A phenylalanine on one helix of the target offers its flat, nonpolar ring to a binder, in a site that also holds histidines, glycines and several acidic side chains. The target is a class IV alcohol dehydrogenase from Bacillales, or possibly one domain of it.

Target sequence: MTNVISVEELIKNKVKYEKSDDKIITATLAVPSINGNVKLSFTKNDIHDFHDTTKNIDPNLPKNEADELYGNAGYNLVYSIVAEPNLRNKELQEAYGCKEPFEIVKKIFEEGETGDIMDFAFTKAGFKNGKVVEVEDLKN

The starting design is a 65-residue minibinder that meets the site with two helices: MSREELERRLDKMYFRMIALAFRIAWIILREMKENGEIEELDEEDFFEIFFAVLDELREEMRRRA

Backbone model:
């Protein structure tokens, strides 16, 4: 973190550094309520789609209606980005009584865990600030 | 209420705070466009406002506990 990034490093590791909306982001996250891990696999386009979904929601709707619509958009994002376990499995959804596929997210994960997964996804896709800052070690 | 219990309750509410922050961010961004402060609804501006709102909500909930 104290080294100036080199041209050689950028060229050698193009796949690592190149920004692309189609670049697949993967991660394994520990989920306490199920005492197990989930694997994410998504792209920046999943975040764009989520943003576009919330853009189409009228934010001035009555509170209960707005809460449901924004909440469902969030559940649907998590549903889309969790690759393992396979949340699209029909037997799983039937066992949990899901009417809409994304409901499996709220049946399996605590709300805090769902929020944490969303926050992680926003961060890895580059939407949460890793701020560009002056190197502070020289000022102390 | 203990600090540990407060943090556990805030964790459980986190998804709800995110949903609320999305709503507030869209209200703010649309108002800025209507007032001529911005020309278009830009995704980067949305997320900047969204995370600012989310941080404020988390701090406010801690103060009220």
């Amino acid at each position: 973190m104290t080294n100036v990034i080199s041209v050689e490093e950028l060229i050698k590791n193009k796949v690592k550094y190149e920004k692309s909306d189609d670049k697949i982001i993967t991660a394994t996250l520990a989920v306490p309520s199920i005492n197990g891990n989930v694997k994410l696999s998504f792209t920046k386009n999943d975040i764009h789609d989520f943003h576009d979904t919330t853009k189409n929601i009228d934010p001035n709707l009555p509170k209960n209606e707005a809460d449901e619509l924004y909440g469902n958009a969030g559940y649907n994002l998590v549903y889309s980005i969790v690759a393992e376990p396979n949340l699209r499995n029909k037997e799983l959804q039937e066992a949990y009584g899901c009417k809409e596929p994304f409901e499996i997210v709220k049946k399996i994960f605590e709300e805090g865990e769902t929020g944490d997964i969303m926050d992680f996804a926003f961060t890895k896709a580059g939407f949460k600030n890793g701020k560009v800052v002056e190197v502070e070690d020289l000022k102390n | 209420m203990s600090r540990e219990e407060l943090e556990r309750r805030l964790d459980k509410m986190y998804f709800r705070m995110i949903a609320l922050a999305f709503r507030i961010a869209w209200i703010i961004l649309r108002e800025m466009k209507e007032n001529g402060e911005i020309e278009e609804l830009d995704e980067e501006d949305f997320f900047e406002i969204f995370f600012a709102v989310l941080d404020e909500l988390r701090e406010e909930m801690r103060r009220r506990a």

That phenylalanine is the target's Phe122. Nothing here has been tested in a laboratory, so all structures and effects on binding are a model's predictions. Each round makes one or more mutations in the current lead, the best binder so far.

What happens with p.Tyr14Val, on the binder's first helix, where tyrosine touches the target's Gly115 and hydrogen-bonds to its Asp119? The predicted effect is negative, and the starting design stays. Valine reaches only Gly115. The lost bond need not be the cause, since valine branches close to the backbone and may simply suit the helix poorly.

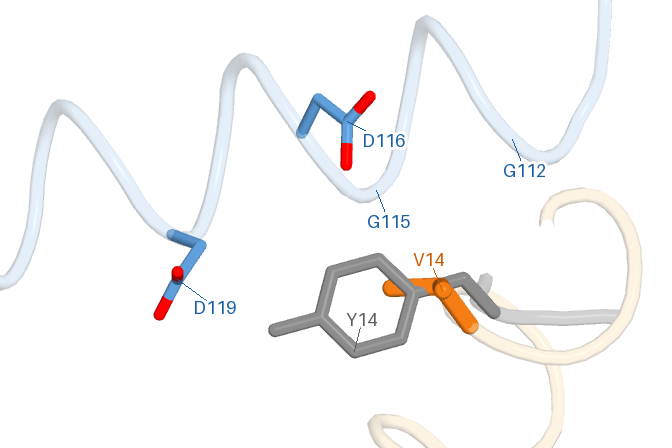
The site of p.Tyr14Val, with the old side chain in gray, the new one in orange, and target residues including Gly115 and Asp119 in blue. These views use one predicted model apiece and draw its polar contacts as dashes; some don't hold up in repeat predictions, and the text doesn't count them.

How does p.Phe47Ile fare on the second helix, where the ring lies against the target's Ile47, Phe122 and Phe127? It is predicted to be strongly deleterious and is dropped. The binder can no longer be placed reliably, leaving no new contacts to read. A short, branched side chain probably cannot fill this hydrophobic patch.

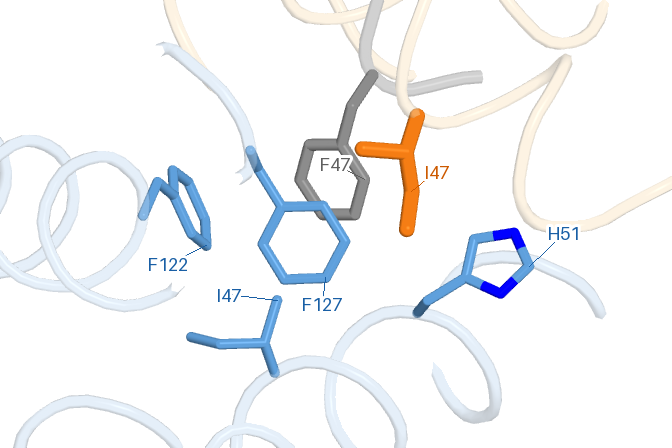
The mutation p.Phe47Ile beside target Ile47, Phe122 and Phe127.

Binder Glu43 hydrogen-bonds to the target's His48 and touches its His51 and Phe127, so what does p.Glu43Gln do? The variant is predicted to bind worse and is set aside. Glutamine removes the charge but keeps the same partners, so the contacts do not explain the result.

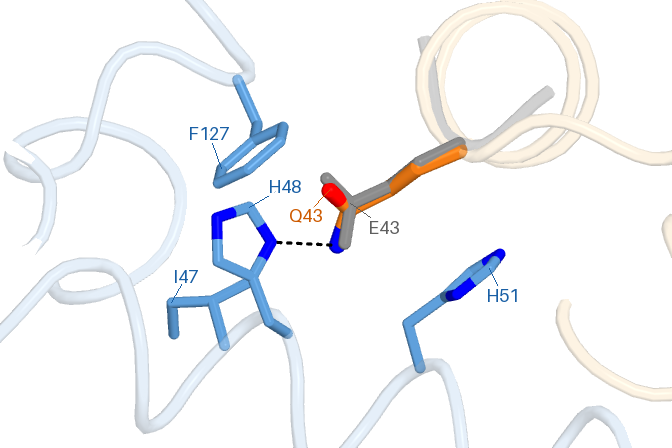
The mutation p.Glu43Gln beside target His48, His51 and Phe127.

What of p.Phe51Leu, which replaces a second-helix ring resting on the target's Phe122, Phe127 and Lys128? The predicted effect is strongly negative, and phenylalanine stays. No trustworthy arrangement of the complex emerges. Leucine is also nonpolar, which suggests that this position needs the breadth of an aromatic ring.

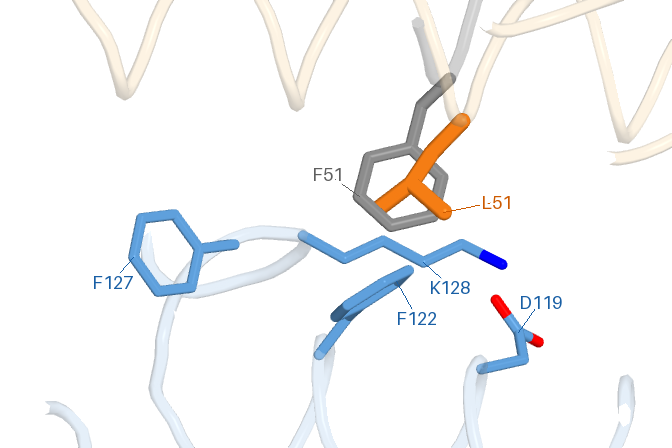
The mutation p.Phe51Leu beside target Phe122, Phe127 and Lys128.

On the first helix, binder Ile18 touches the target's Gly115 and Met118. What follows from p.Ile18Met? It is predicted to be beneficial, and this design becomes the current lead. Methionine keeps those neighbours and also reaches the target's Phe122, plausibly because its chain is longer and more flexible. Elsewhere, binder Phe47 gains contact with target Phe50, while binder Arg23 loses a hydrogen bond to the backbone of target Leu61.

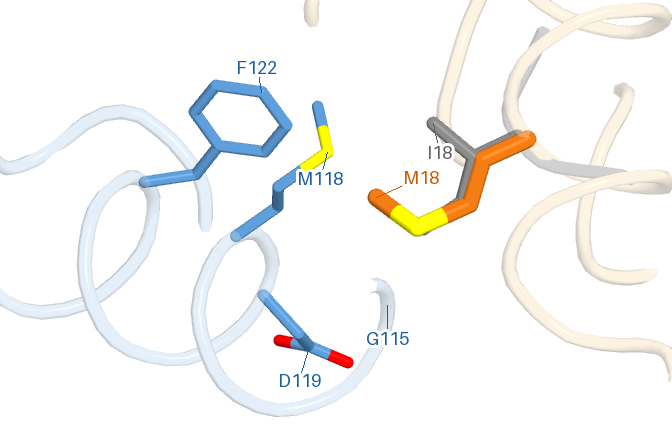
The mutation p.Ile18Met beside target Gly115, Met118 and Phe122.

With Met18 in place, how does p.Phe51His affect the ring that meets the target's Phe122, Phe127 and Lys128? This design is predicted to bind worse and is not kept. Histidine still touches Lys128 and hydrogen-bonds to the Phe127 backbone, but it leaves Phe122, and binder Tyr14 loses its bond to target Asp119. A smaller, more polar ring seems to cover this patch less well.

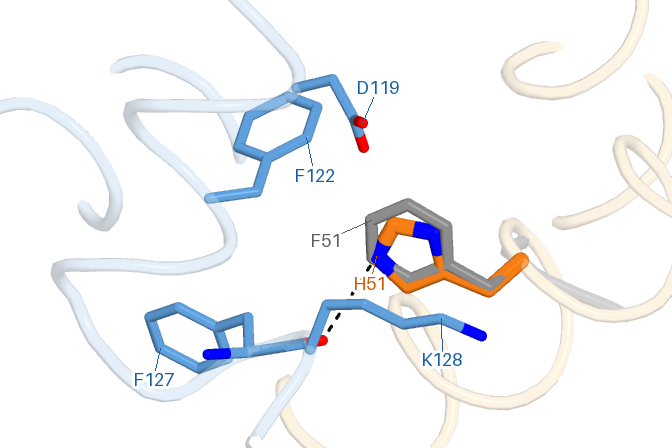
The mutation p.Phe51His beside target Phe122, Phe127 and Lys128.

Binder Phe15, on the first helix, spreads over the target's Gly71, Gly74, Tyr75, Glu111, Thr114, Gly115 and Met118. What comes of p.Phe15Gly? It is predicted to be neutral, so the current lead stands. The ring's contacts vanish, as does the salt bridge from binder Arg16 to Glu111. However, binder Gly15 and Lys12 form backbone-to-backbone hydrogen bonds with target Glu111 and Gly112, respectively. A closer approach of the main chains may offset the loss.

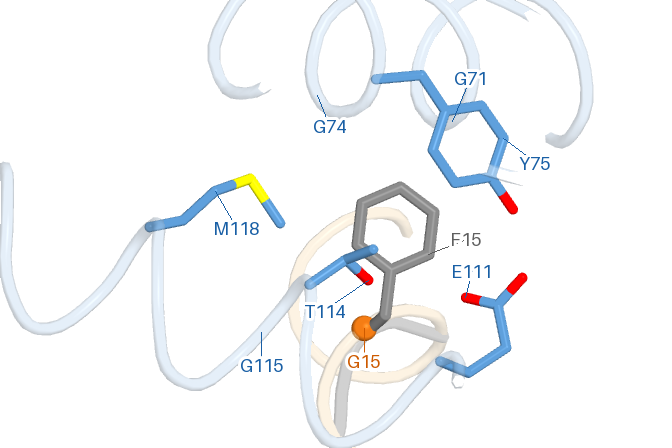
The mutation p.Phe15Gly beside target Gly71, Tyr75, Glu111 and Met118.

Does p.Glu43Pro change anything, given the glutamate's hydrogen bond to target His48 and its contacts with target His51 and Phe127? The predicted effect is neutral, and the mutation is not adopted. Proline loses the bond but touches the same residues, while binder Glu44 now meets Phe127. Proline is often tolerated near the start of a helix, which may apply here.

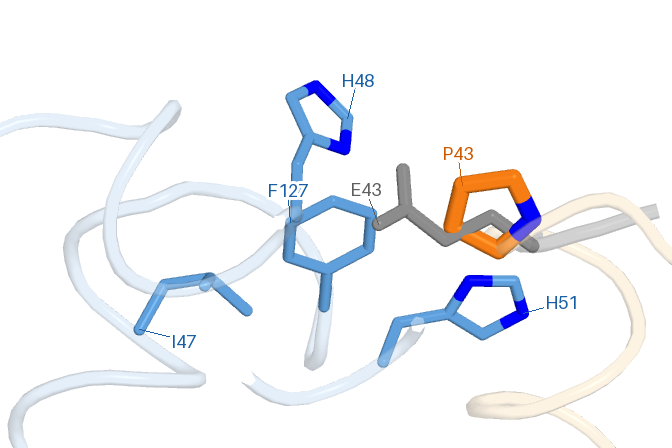
The mutation p.Glu43Pro beside target His48, His51 and Phe127.

And if p.Glu43Asp shortens that same glutamate beside the target's His48, His51 and Phe127? The design is predicted to bind far worse and is discarded. Aspartate keeps the hydrogen bond but no longer nestles against His48, and binder Glu44 gains a salt bridge to target Lys44. A poorer fit may contribute, and negative charge alone is evidently not enough.

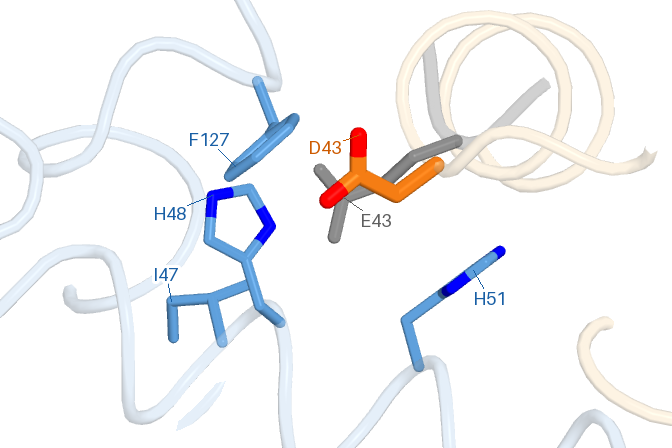
The mutation p.Glu43Asp beside target His48, His51 and Phe127.

Binder Phe47 now sits among the target's Ile47, Phe50, Phe122 and Phe127. How does p.Phe47Trp compare? It is predicted to be neutral, leaving the current lead in place. Tryptophan keeps all these partners, amid a few contact shifts elsewhere, so the patch appears to accept either large aromatic ring.

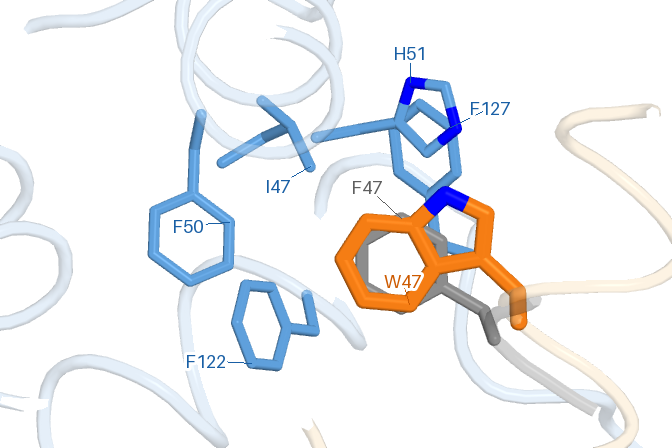
The mutation p.Phe47Trp beside target Ile47, Phe50, Phe122 and Phe127.

What does a round combining p.Phe22Leu/p.Glu43Gln/p.Phe47Met bring? Binder Phe22, on the first helix, touches the target's Phe50, Tyr70, Met118 and Phe122, while Glu43 and Phe47 have the partners just described. The predicted effect is strongly negative, and none is kept. Leucine gains target Thr54 but loses Met118 and Phe122, glutamine preserves its contacts, and methionine loses target Ile47 and Phe50. Binder Met18 also slips off Phe122. Thinner hydrophobic packing is a likely cause, though no single mutation can be assigned the whole loss.

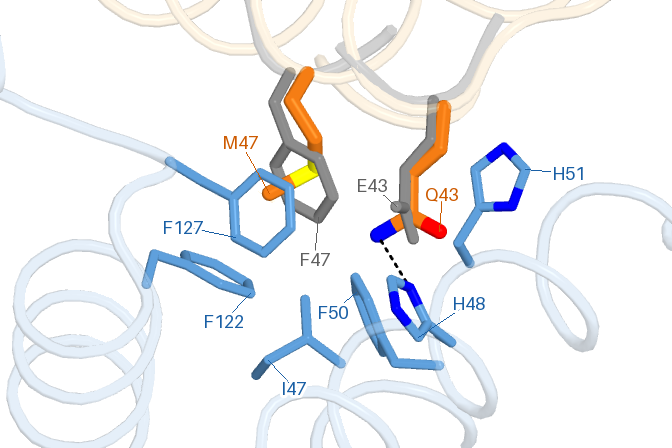
The mutations p.Glu43Gln/p.Phe47Met beside target Ile47, His48, Phe50, Phe122 and Phe127.

What if p.Tyr14Glu replaces the tyrosine that touches target Gly115 and bonds to target Asp119? The mutation is predicted to be neutral and is not carried forward. Glutamate touches only Gly115, and binder Asp11 comes near the like charge of target Asp116. Since glutamate loses the same bond as valine, its greater ease in a helix may explain the difference.

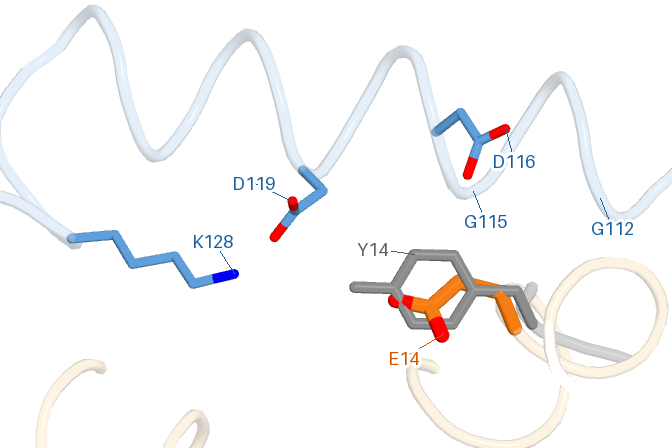
The mutation p.Tyr14Glu beside target Gly115, Asp116 and Asp119.

How does p.Glu43Gln behave in the design carrying Met18, where glutamate still meets the target's His48, His51 and Phe127? It is again predicted to be deleterious, and Glu43 stays. The contacts, including the bond to His48, are unchanged and offer no explanation.

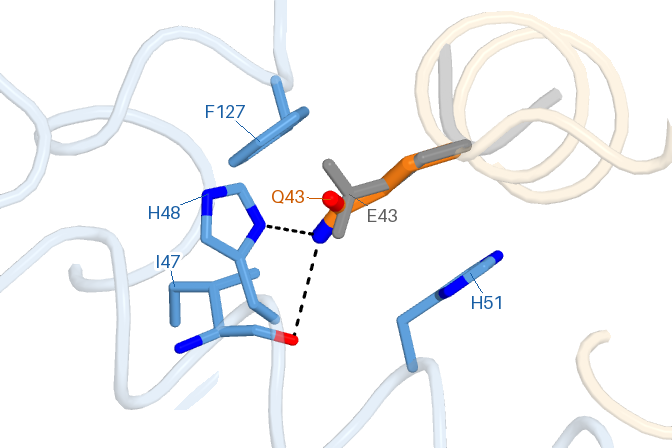
The mutation p.Glu43Gln beside target Ile47, His48, His51 and Phe127.

Binder Trp26, on the first helix, lies against the target's His51, Thr54, Lys55 and Pro59 and hydrogen-bonds to Thr54. What is the effect of p.Trp26Met? The variant is predicted to bind worse, so tryptophan remains. Methionine keeps the other contacts but loses His51 and the hydrogen bond, suggesting that both the broad ring and its NH group are useful.

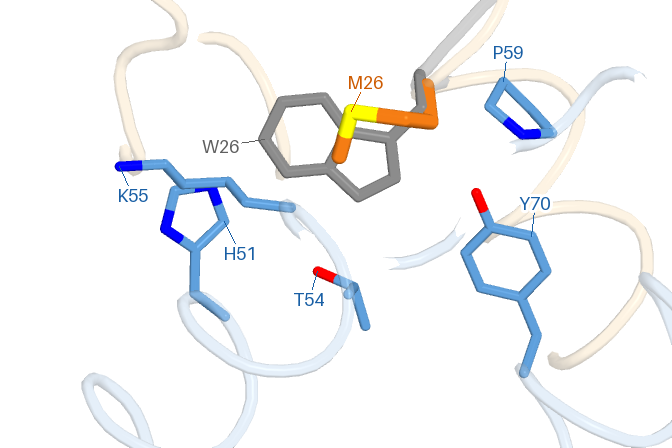
The mutation p.Trp26Met beside target His51, Thr54, Lys55 and Pro59.

Where does p.Phe51Trp take the design, replacing the ring against the target's Phe122, Phe127 and Lys128? The predicted effect is positive, and Trp51 joins Met18 in the current lead. Tryptophan touches target Asp119, Phe122 and Lys128 and hydrogen-bonds to the Phe127 backbone. It seems to unite phenylalanine's coverage with histidine's hydrogen bond, whereas leucine offers neither.

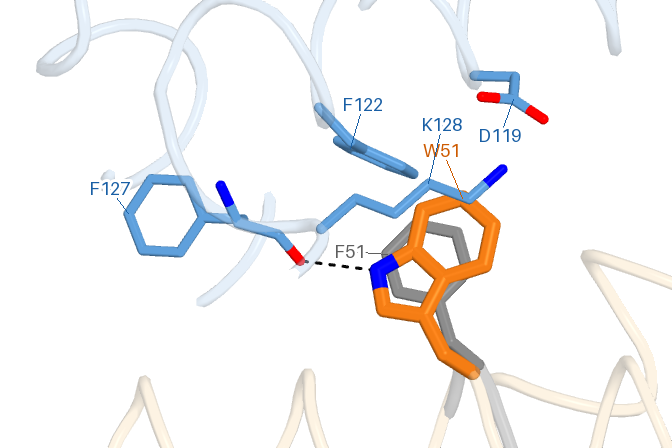
The mutation p.Phe51Trp beside target Asp119, Phe122, Phe127 and Lys128.

What about p.Trp26Arg, where tryptophan bonds to target Thr54 and now touches the target's Tyr70 as well as its His51, Lys55 and Pro59? It is predicted to be strongly deleterious and is rejected. The binder's position becomes too uncertain to describe contacts. Losing the ring and bringing a positive charge near Lys55 could both play a part.

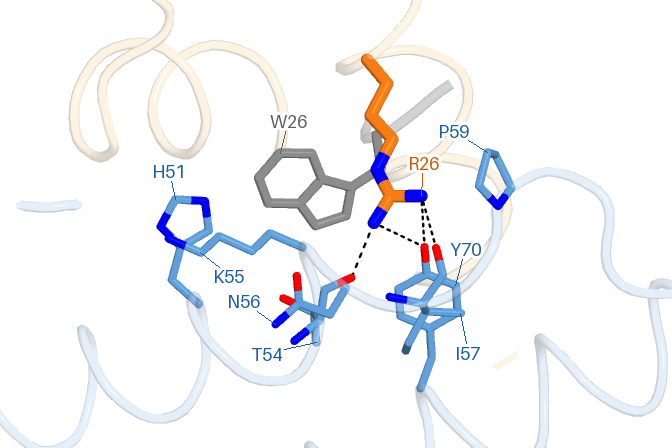
The mutation p.Trp26Arg beside target His51, Thr54, Lys55, Pro59 and Tyr70.

How do p.Tyr14Lys/p.Phe15Gly/p.Glu43Pro act together? Beforehand, binder Tyr14 bonds to target Asp119, Phe15 covers the surface around target Gly71 and Glu111, and Glu43 bonds to target His48. The combination is predicted to bind better and becomes the current lead. Lys14 forms salt bridges with target Asp116 and Asp119, Gly15 bonds backbone to backbone with Glu111, and Pro43 rests on target His51 and Phe127. The backbone of binder Leu41 also gains a hydrogen bond to that histidine. Charge pairing is an appealing explanation, since the glycine and proline were each neutral in an earlier design, but lysine is never tried alone and the credit belongs to the set.

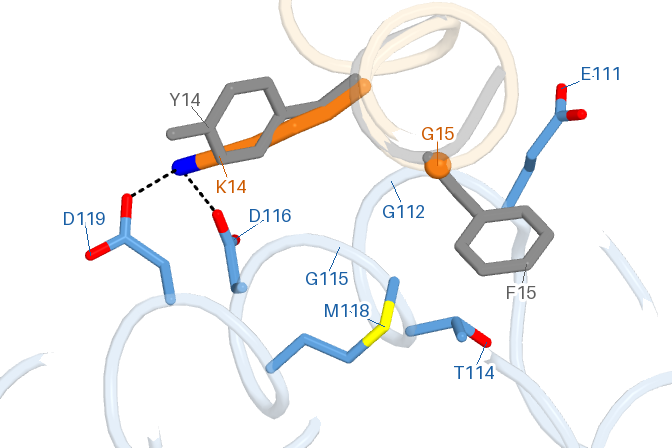
The mutations p.Tyr14Lys/p.Phe15Gly beside target Glu111, Gly115, Asp116 and Asp119.

Binder Lys12, on the first helix, shares a backbone hydrogen bond with target Gly112. What does p.Lys12Asn do? The predicted effect is neutral, and lysine stays. Asparagine keeps the bond, presumably because it needs no particular side chain, although binder Arg16 loses its salt bridge to target Glu111.

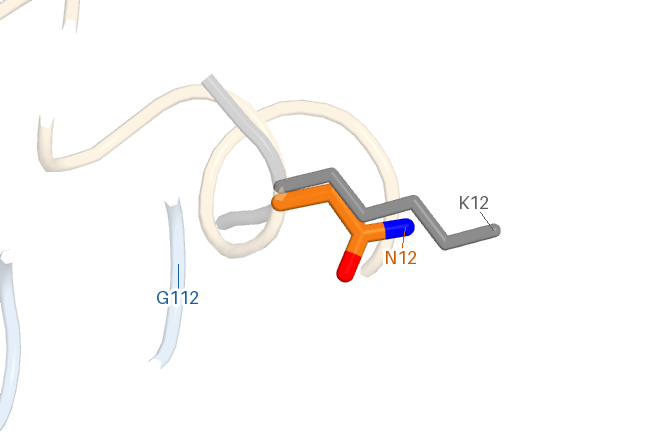
The mutation p.Lys12Asn beside target Gly112.

The best design overall carries p.Tyr14Lys/p.Phe15Gly/p.Ile18Met/p.Glu43Pro/p.Phe51Trp. It is predicted to bind far better than the starting design, and its interface is modelled with confidence.

Final sequence: MSREELERRLDKMKGRMMALAFRIAWIILREMKENGEIEELDPEDFFEIFWAVLDELREEMRRRA

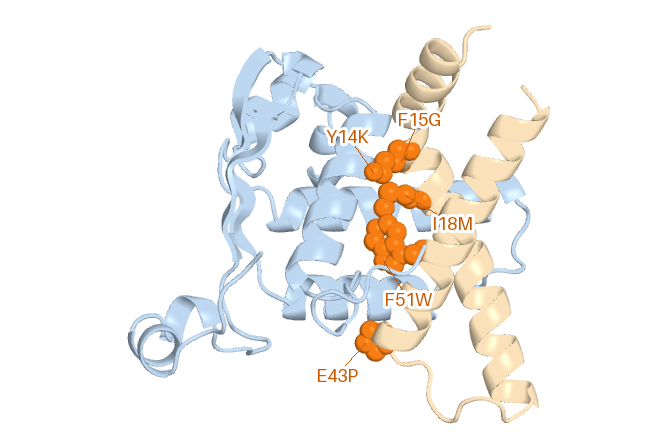
The whole final complex, with the target in pale blue, the binder in pale orange and the side chains that differ from the start as orange spheres.

For this target, the predictions favor a binder that surrounds Phe122 and its nonpolar neighbours with large side chains: methionine at binder position 18, phenylalanine or tryptophan at 47, and tryptophan at 51. Binder Phe22 belongs to the same cluster, although it is changed only alongside other mutations. Position 26 is best left as tryptophan, lying against target His51 and bonding to target Thr54.

Around that core, the predictions favor lysine at binder position 14, facing the target's Asp116 and Asp119, together with glycine at 15 and proline at 43, while position 12 accepts lysine or asparagine. They argue against valine at 14, glutamine or aspartate at 43, histidine at 51 and, above all, non-aromatic replacements for the rings at 26, 47 and 51.